# Tuning an antibody Fv against a dienelactone hydrolase domain-containing protein

Target, from Betaproteobacteria: MIEKEVAIPTKYGTQPAFAVCPSEPGMYAPVILFMDAPGIREELRNMARRIARAGYYCLLPDLYYRLGTLRFDVPRRNEAMSVLIRGAMAACRTPMCSTTRTACWVFWMRRSKRRPALSAQSAIA

Starting Fv: VH: DVQLQESGPGLVKPSQSLSLTCTVTGYSDTDDYLWNWIRQFPGNELEWMGYIEDEDDIPYNPSLKSRISITRDTSKNQFFLQLNPVTTEDTATYYCARTDFGYAILDYWGQGTLVTVSA VL: DIKMTQSPSLMSASPGEKVTMTCSASSSIRFSYWYQQKPRSSPKPWIYLTSNLASGVPARFSGSGSGTSYSLTISSMEAEDAATYYCQQFYTSPITFGAGTKLEIK

The two are predicted to dock like this:
Amino acid sequence: MIEKEVAIPTKYGTQPAFAVCPSEPGMYAPVILFMDAPGIREELRNMARRIARAGYYCLLPDLYYRLGTLRFDVPRRNEAMSVLIRGAMAACRTPMCSTTRTACWVFWMRRSKRRPALSAQSAIA
Amino acid sequence: DVQLQESGPGLVKPSQSLSLTCTVTGYSDTDDYLWNWIRQFPGNELEWMGYIEDEDDIPYNPSLKSRISITRDTSKNQFFLQLNPVTTEDTATYYCARTDFGYAILDYWGQGTLVTVSA
Amino acid sequence: DIKMTQSPSLMSASPGEKVTMTCSASSSIRFSYWYQQKPRSSPKPWIYLTSNLASGVPARFSGSGSGTSYSLTISSMEAEDAATYYCQQFYTSPITFGAGTKLEIK
Repeated sequence: MIEKEVAIPTKYGTQPAFAVCPSEPGMYAPVILFMDAPGIREELRNMARRIARAGYYCLLPDLYYRLGTLRFDVPRRNEAMSVLIRGAMAACRTPMCSTTRTACWVFWMRRSKRRPALSAQSAIA
Repeated sequence: DVQLQESGPGLVKPSQSLSLTCTVTGYSDTDDYLWNWIRQFPGNELEWMGYIEDEDDIPYNPSLKSRISITRDTSKNQFFLQLNPVTTEDTATYYCARTDFGYAILDYWGQGTLVTVSA
Repeated sequence: DIKMTQSPSLMSASPGEKVTMTCSASSSIRFSYWYQQKPRSSPKPWIYLTSNLASGVPARFSGSGSGTSYSLTISSMEAEDAATYYCQQFYTSPITFGAGTKLEIK
């Protein structure tokens, strides 16, 4: 499988995202995997990989990107961490999240109308 | 091959409007890119001015917000810069450039056009 | 705005020397970008997402860094590498550039 870190431009700056698709050249239907309240972690990247193995071009965007690199160690979750997770989720309100989801959707729909590896891959070459 | 070329007047008087055109050739019909204006001052300092895609929300450099307008004509593969009013501090080489939407790098630049603002 | 500070502003290197130039951000960023510019030419993409070489960039170039500190390294200087190098961030709008490092061949 092909896995890439991508940077999606928004009016606020770039949004990091994990992109994954099958290795075989082709057109793969686009799927956006949205994170849950604890945010980006390896469990979500593994879900994106499973979606890609099923024949999809999967994007996992970091919806907390405007807060910096926010990572929670969910297996060690305690009350203090739960408060912080709720705070991060509250900061990701509808206007900010709507802009972020629209940018991700536009990015992903454009990739599905083009060979999905070509635009991301040509920047690497 | 994608090519960008700036065109417009090289001399503008203070308090008037600067208008530039970027013409894109070799570009296929795709919205995978952002179209930027960037200028380089005589001391070689680079300043990003703004970019446009098909959406209404055009990000401009806050330093230029009240003076700048970027528009696009997709039927002619052109986008435009207006800066109004100008002062001698706006003397610079003006570039148009493309942002790759997936990696956010300015991957193709025009050759640049020198604009001198003087009385 | 995030200010990008490049150091040194001017440096010289002989053929075969290792060259390292730095770019410091006024607050933490996620990725650095680098552009090469020669006299009477427009900037060219050189390094993106901190460490990836743009198309056509020789393998002797590398990029690294995290947080506020980023660098561009040439493992063995060649005459064609003489140019001005600009770093750039787009972690947050507006896009900002460093003032450049001018690299000369001895």

The site centered on the target's strands and connecting loop from E5 to P16, beside a helix carrying F107, R110 and R111. Numbering is sequential along each chain and follows no antibody scheme. Every structure and effect below came from computational prediction, with nothing measured.

## 1. Light-chain S to G at position 93

Light-chain S93 lay against target Y12 and shared a backbone hydrogen bond with it. With glycine, the modelled interaction became far weaker, and no reliable pose emerged. Glycine can make the same bond, so added loop flexibility or lost side-chain contact may have been responsible.

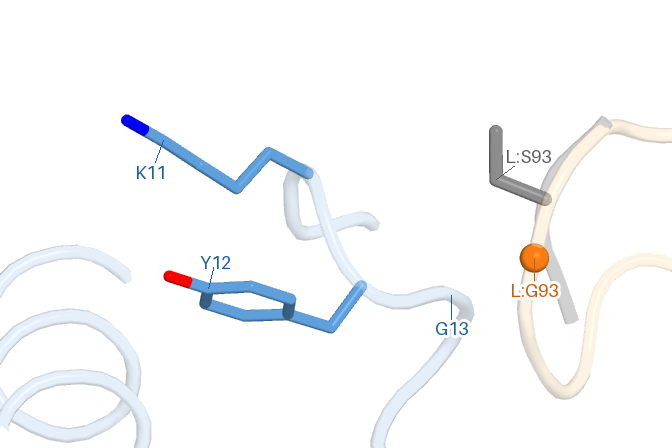
Light-chain S to G at position 93 near target K11, Y12 and G13, with the old side chain gray, the new one orange and target residues blue. In every panel, a dashed line is a polar contact in that particular model; a bond that most other predictions lack is treated as absent in the text.

## 2. Heavy-chain D to K at position 57, F to I at 101, G to V at 102

Heavy-chain D57 formed a salt bridge with target K11, F101 rested on target P9 and F107, and G102 bonded backbone to backbone with target A7. This mutant was predicted to interact far more weakly and could not be placed confidently. Lysine facing K11 could be repulsive, but no swap was isolated.

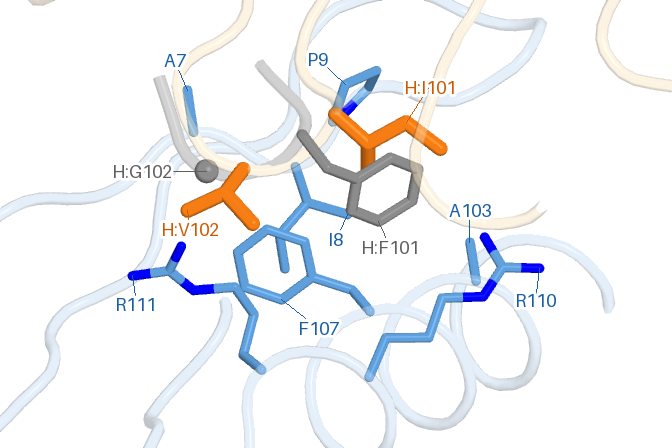
Heavy-chain F to I at position 101 and G to V at 102, near target A7, P9 and F107.

## 3. Heavy-chain Y to K at position 33, F to Q at 101, G to Y at 102

Heavy-chain Y33 grazed target R110, F101 covered target P9 and F107, and G102 held the target's A7 backbone. The modelled interaction got stronger, and this became the working design.

The pose shifted. Heavy-chain Y102 kept the backbone bond and reached target W108, Q101 only brushed target A7 to P9, and K33 made no lasting contact. Heavy-chain T99 and A104 settled onto P9, while heavy-chain E53 lost its salt bridge to R110. The new packing may have outweighed the losses, though no single swap could take credit.

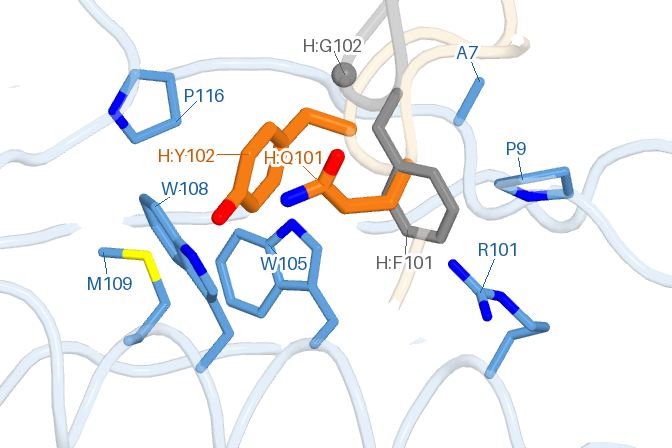
Heavy-chain G to Y at position 102 and F to Q at 101, near target A7, P9 and W108.

## 4. Heavy-chain D to L at position 100

Heavy-chain D100, originally paired with target R111, now only skimmed target P9. Leucine left the modelled interaction far weaker, without a dependable pose. So slight a contact did not explain the loss.

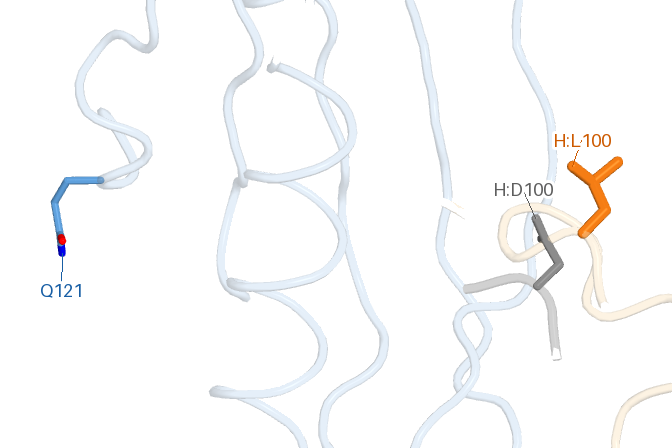
Heavy-chain D to L at position 100, with target Q121.

## 5. Heavy-chain Q to I at position 101

Heavy-chain Q101 lightly touched target A7, I8 and P9. The modelled interaction weakened sharply, and the placement became uncertain. Isoleucine branches right beside the backbone, unlike glutamine or the original phenylalanine, and may have distorted CDR-H3.

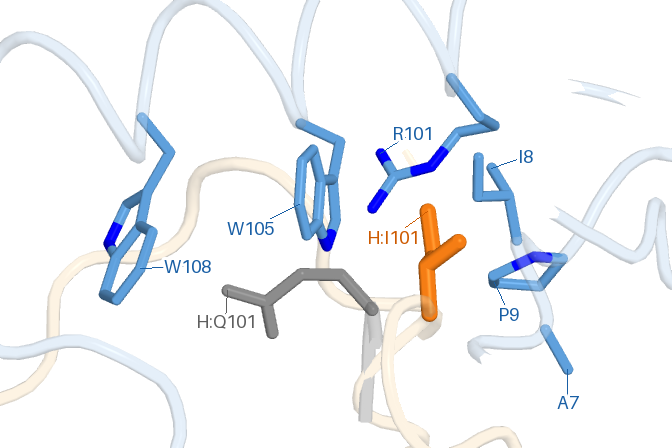
Heavy-chain Q to I at position 101, overlaid on the earlier pose near target A7, I8 and P9.

## 6. Heavy-chain L to S at position 34, D to G at 57, Y to L at 103

Heavy-chain L34 sat on target P9, D57 paired with target K11, and Y103 grazed target K4 to A7. Together the swaps gave a much weaker modelled interaction and no trustworthy pose. Removing both a nonpolar contact and a charge pair was a plausible cause.

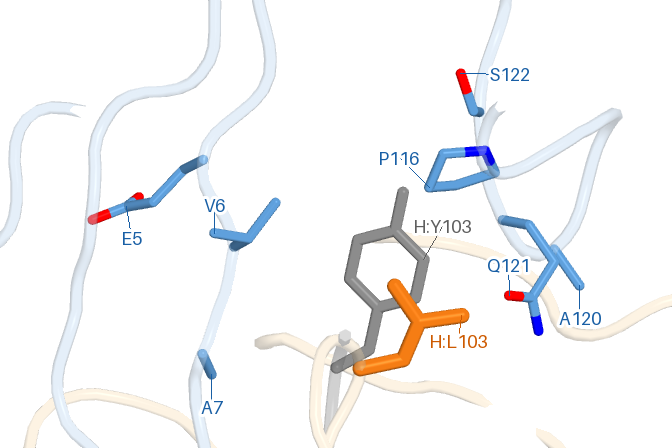
Heavy-chain Y to L at position 103, overlaid on the earlier pose near target E5, V6 and A7.

## 7. Heavy-chain D to E at position 29, light-chain R to Y at 30 and S to P at 55

Light-chain R30 made a salt bridge with target E5 and lay on target P16, close to the like charge of target R71. The other two residues had no consistent target contact. The modelled interaction came out far weaker, with the pose unresolved. Losing the arginine may have mattered, but proline could also have disturbed CDR-L2.

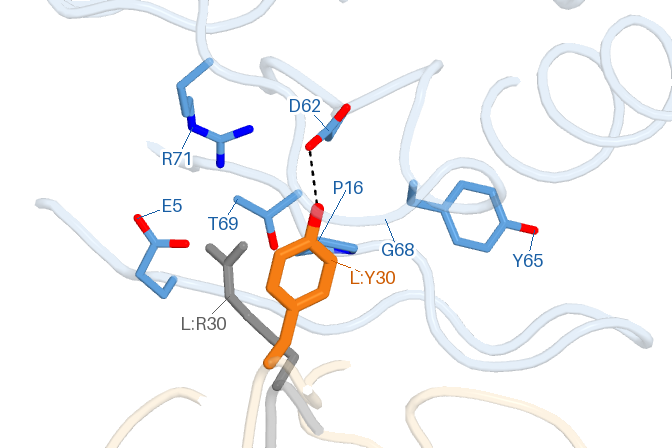
Light-chain R to Y at position 30, near target E5, P16 and R71.

## 8. Heavy-chain L to Y at position 34, light-chain T to V at 92 and S to V at 93

Heavy-chain L34 contacted target P9, while light-chain T92 and S93 hydrogen-bonded to the target's Y12 backbone. The modelled interaction held about level, and the swaps were not kept.

Heavy-chain Y34 stayed on P9 and added a bond to its backbone. Light-chain V93 preserved serine's contacts, but V92 lost its bond. Heavy-chain Y51 also lost a bond to the target's K11 backbone, and heavy-chain A104 left P9. Gains and losses perhaps cancelled.

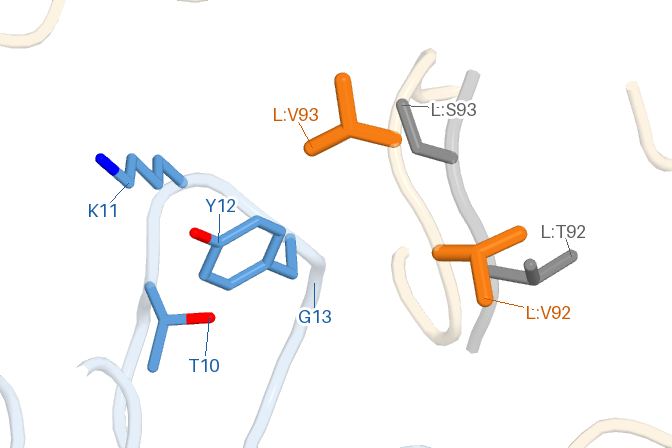
Light-chain S to V at position 93 and T to V at 92, near target K11, Y12 and G13.

## 9. Heavy-chain P to H at position 59 and Q to Y at 101, light-chain R to S at 30

Heavy-chain P59 leaned on target K11, heavy-chain Q101 brushed target A7 to P9, and light-chain R30 engaged target E5 and P16. A far weaker modelled interaction followed. With three swaps and no credible pose, the cause remained open.

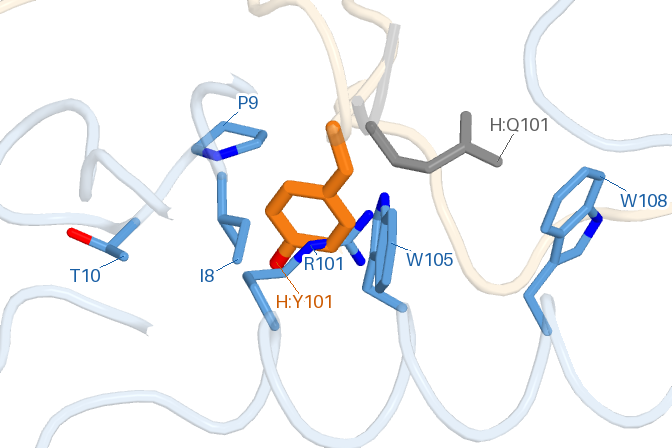
Heavy-chain Q to Y at position 101, overlaid on the earlier pose near target I8, P9 and W108.

## 10. Light-chain Y to T at position 48

Light-chain Y48, a framework residue, had no stable target contact in the working design. Threonine made the modelled interaction far weaker and the pose unreliable. Direct contacts offered no explanation, though the ring may have supported neighboring loops.

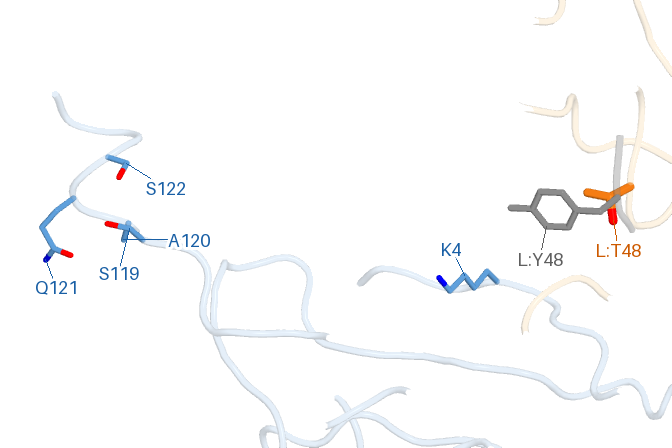
Light-chain Y to T at position 48, with target K4 and S119 to S122.

## 11. Heavy-chain Y to E at position 102

Heavy-chain Y102 lay against target W108 and bonded to the target's A7 backbone. Glutamate strengthened the modelled interaction and entered the working design.

E102 retained the backbone bond, touched target V6 and formed salt bridges with target K4 and R111. Heavy-chain Q101 closed onto target P9, and heavy-chain Y103 gained a hydrogen bond to K4. The likely benefit was one acid linking positive charges on the strand and helix.

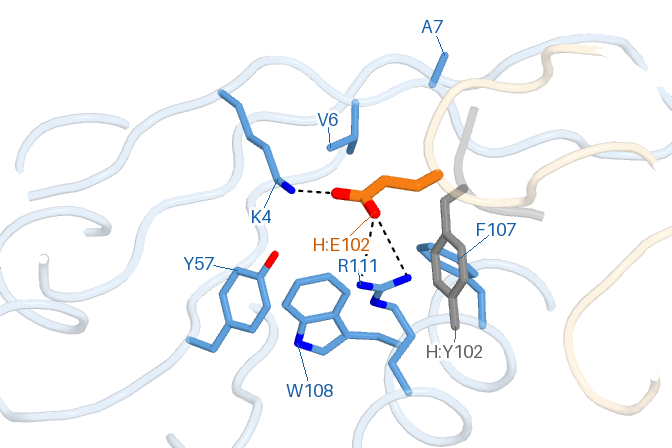
Heavy-chain Y to E at position 102, near target K4, V6, A7 and R111.

## 12. Heavy-chain D to I at position 29 and Q to M at 101, light-chain F to Y at 31

Heavy-chain D29 grazed target R114, heavy-chain Q101 rested on target P9 and F107, and light-chain F31 covered target E5, A7 and P16. The modelled interaction grew stronger, so all three swaps were carried forward.

Heavy-chain M101 kept both partners, heavy-chain I29 had no regular contact, and light-chain Y31 retained only A7. Light-chain R30 moved away from target R71 and bonded to the target's Y65 backbone, while heavy-chain Y103 lost its bond to target K4. Methionine may have suited the nonpolar patch better, and reduced repulsion may have helped, but these effects were not separated.

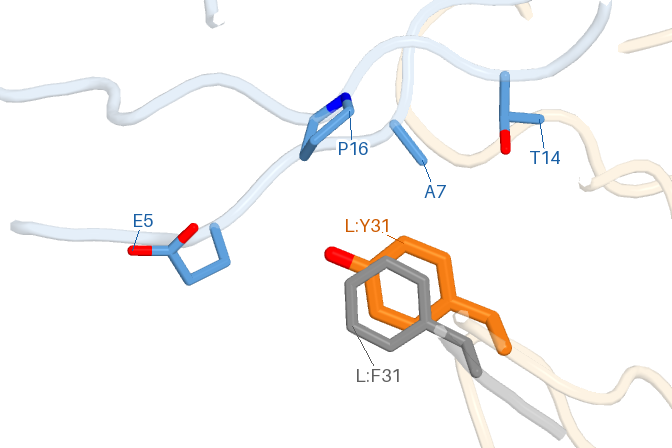
Light-chain F to Y at position 31, near target E5, A7 and P16.

## 13. Heavy-chain K to Y at position 33

Heavy-chain K33 made no persistent target contact. Restoring tyrosine left the modelled interaction essentially unchanged, and lysine stayed. Tyrosine found no partner either, suggesting that this position mattered little here.

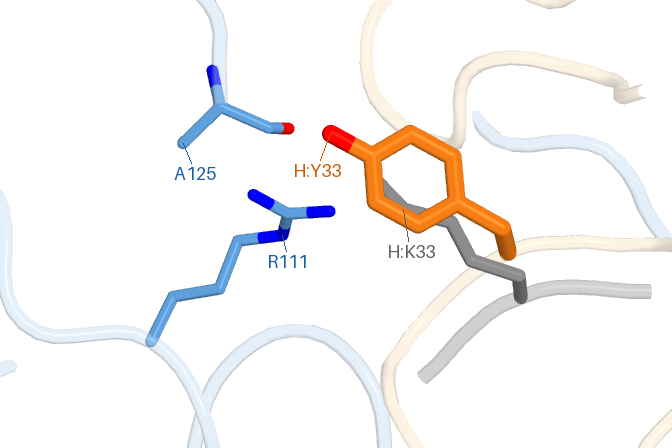
Heavy-chain K to Y at position 33, with target R111 and A125.

## 14. Heavy-chain Y to H at position 51 and E to D at 102, light-chain F to V at 90

Heavy-chain Y51 bonded to the target backbone at T10 and K11, and heavy-chain E102 bridged target K4 and R111. Light-chain F90 covered target P9, G13 and T14, with its backbone bonded to T14. The modelled interaction became much weaker, leaving no convincing pose. All three replacements were smaller and may have fallen short of their partners.

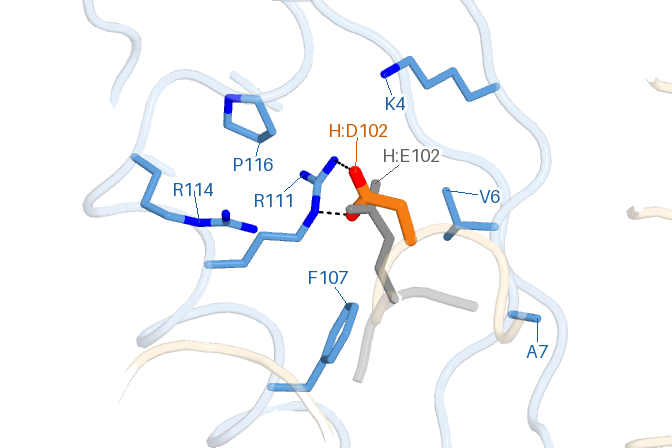
Heavy-chain E to D at position 102, near target K4, V6 and R111.

## The resulting design and the target's preferences

Mutant 12 was the best overall, with a far stronger modelled interaction than the start and a moderately confident interface. It carried heavy-chain I29, K33, M101 and E102, plus light-chain Y31.

Final Fv: VH: DVQLQESGPGLVKPSQSLSLTCTVTGYSITDDKLWNWIRQFPGNELEWMGYIEDEDDIPYNPSLKSRISITRDTSKNQFFLQLNPVTTEDTATYYCARTDMEYAILDYWGQGTLVTVSA VL: DIKMTQSPSLMSASPGEKVTMTCSASSSIRYSYWYQQKPRSSPKPWIYLTSNLASGVPARFSGSGSGTSYSLTISSMEAEDAATYYCQQFYTSPITFGAGTKLEIK

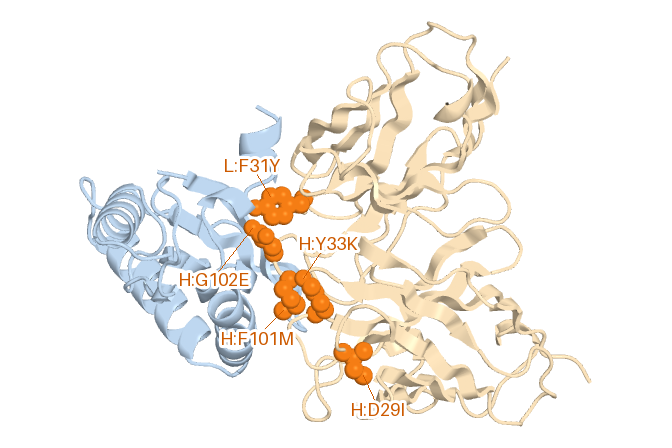
The final complex, with the target pale blue, the binder pale orange and side chains that differ from the start as orange spheres.

The predictions favored glutamate at heavy-chain 102, reaching target K4 and R111 while its backbone paired with A7. Around target P9 they favored largely nonpolar packing from heavy-chain L34, T99, M101 and A104 and light-chain F90. The target's T10 to Y12 stretch was met by a hydrogen-bonding tyrosine at heavy-chain 51, an acid at heavy-chain 57 for K11, and the backbone of light-chain 93, where serine or valine fitted. Arginine at light-chain 30 also seemed worth keeping, although it was only replaced alongside other residues.

The predictions argued against glycine at light-chain 93, leucine at heavy-chain 100, isoleucine at heavy-chain 101 and threonine at light-chain 48. The last three replaced residues with little or no target contact, so sparse contact alone did not make a position safe to swap.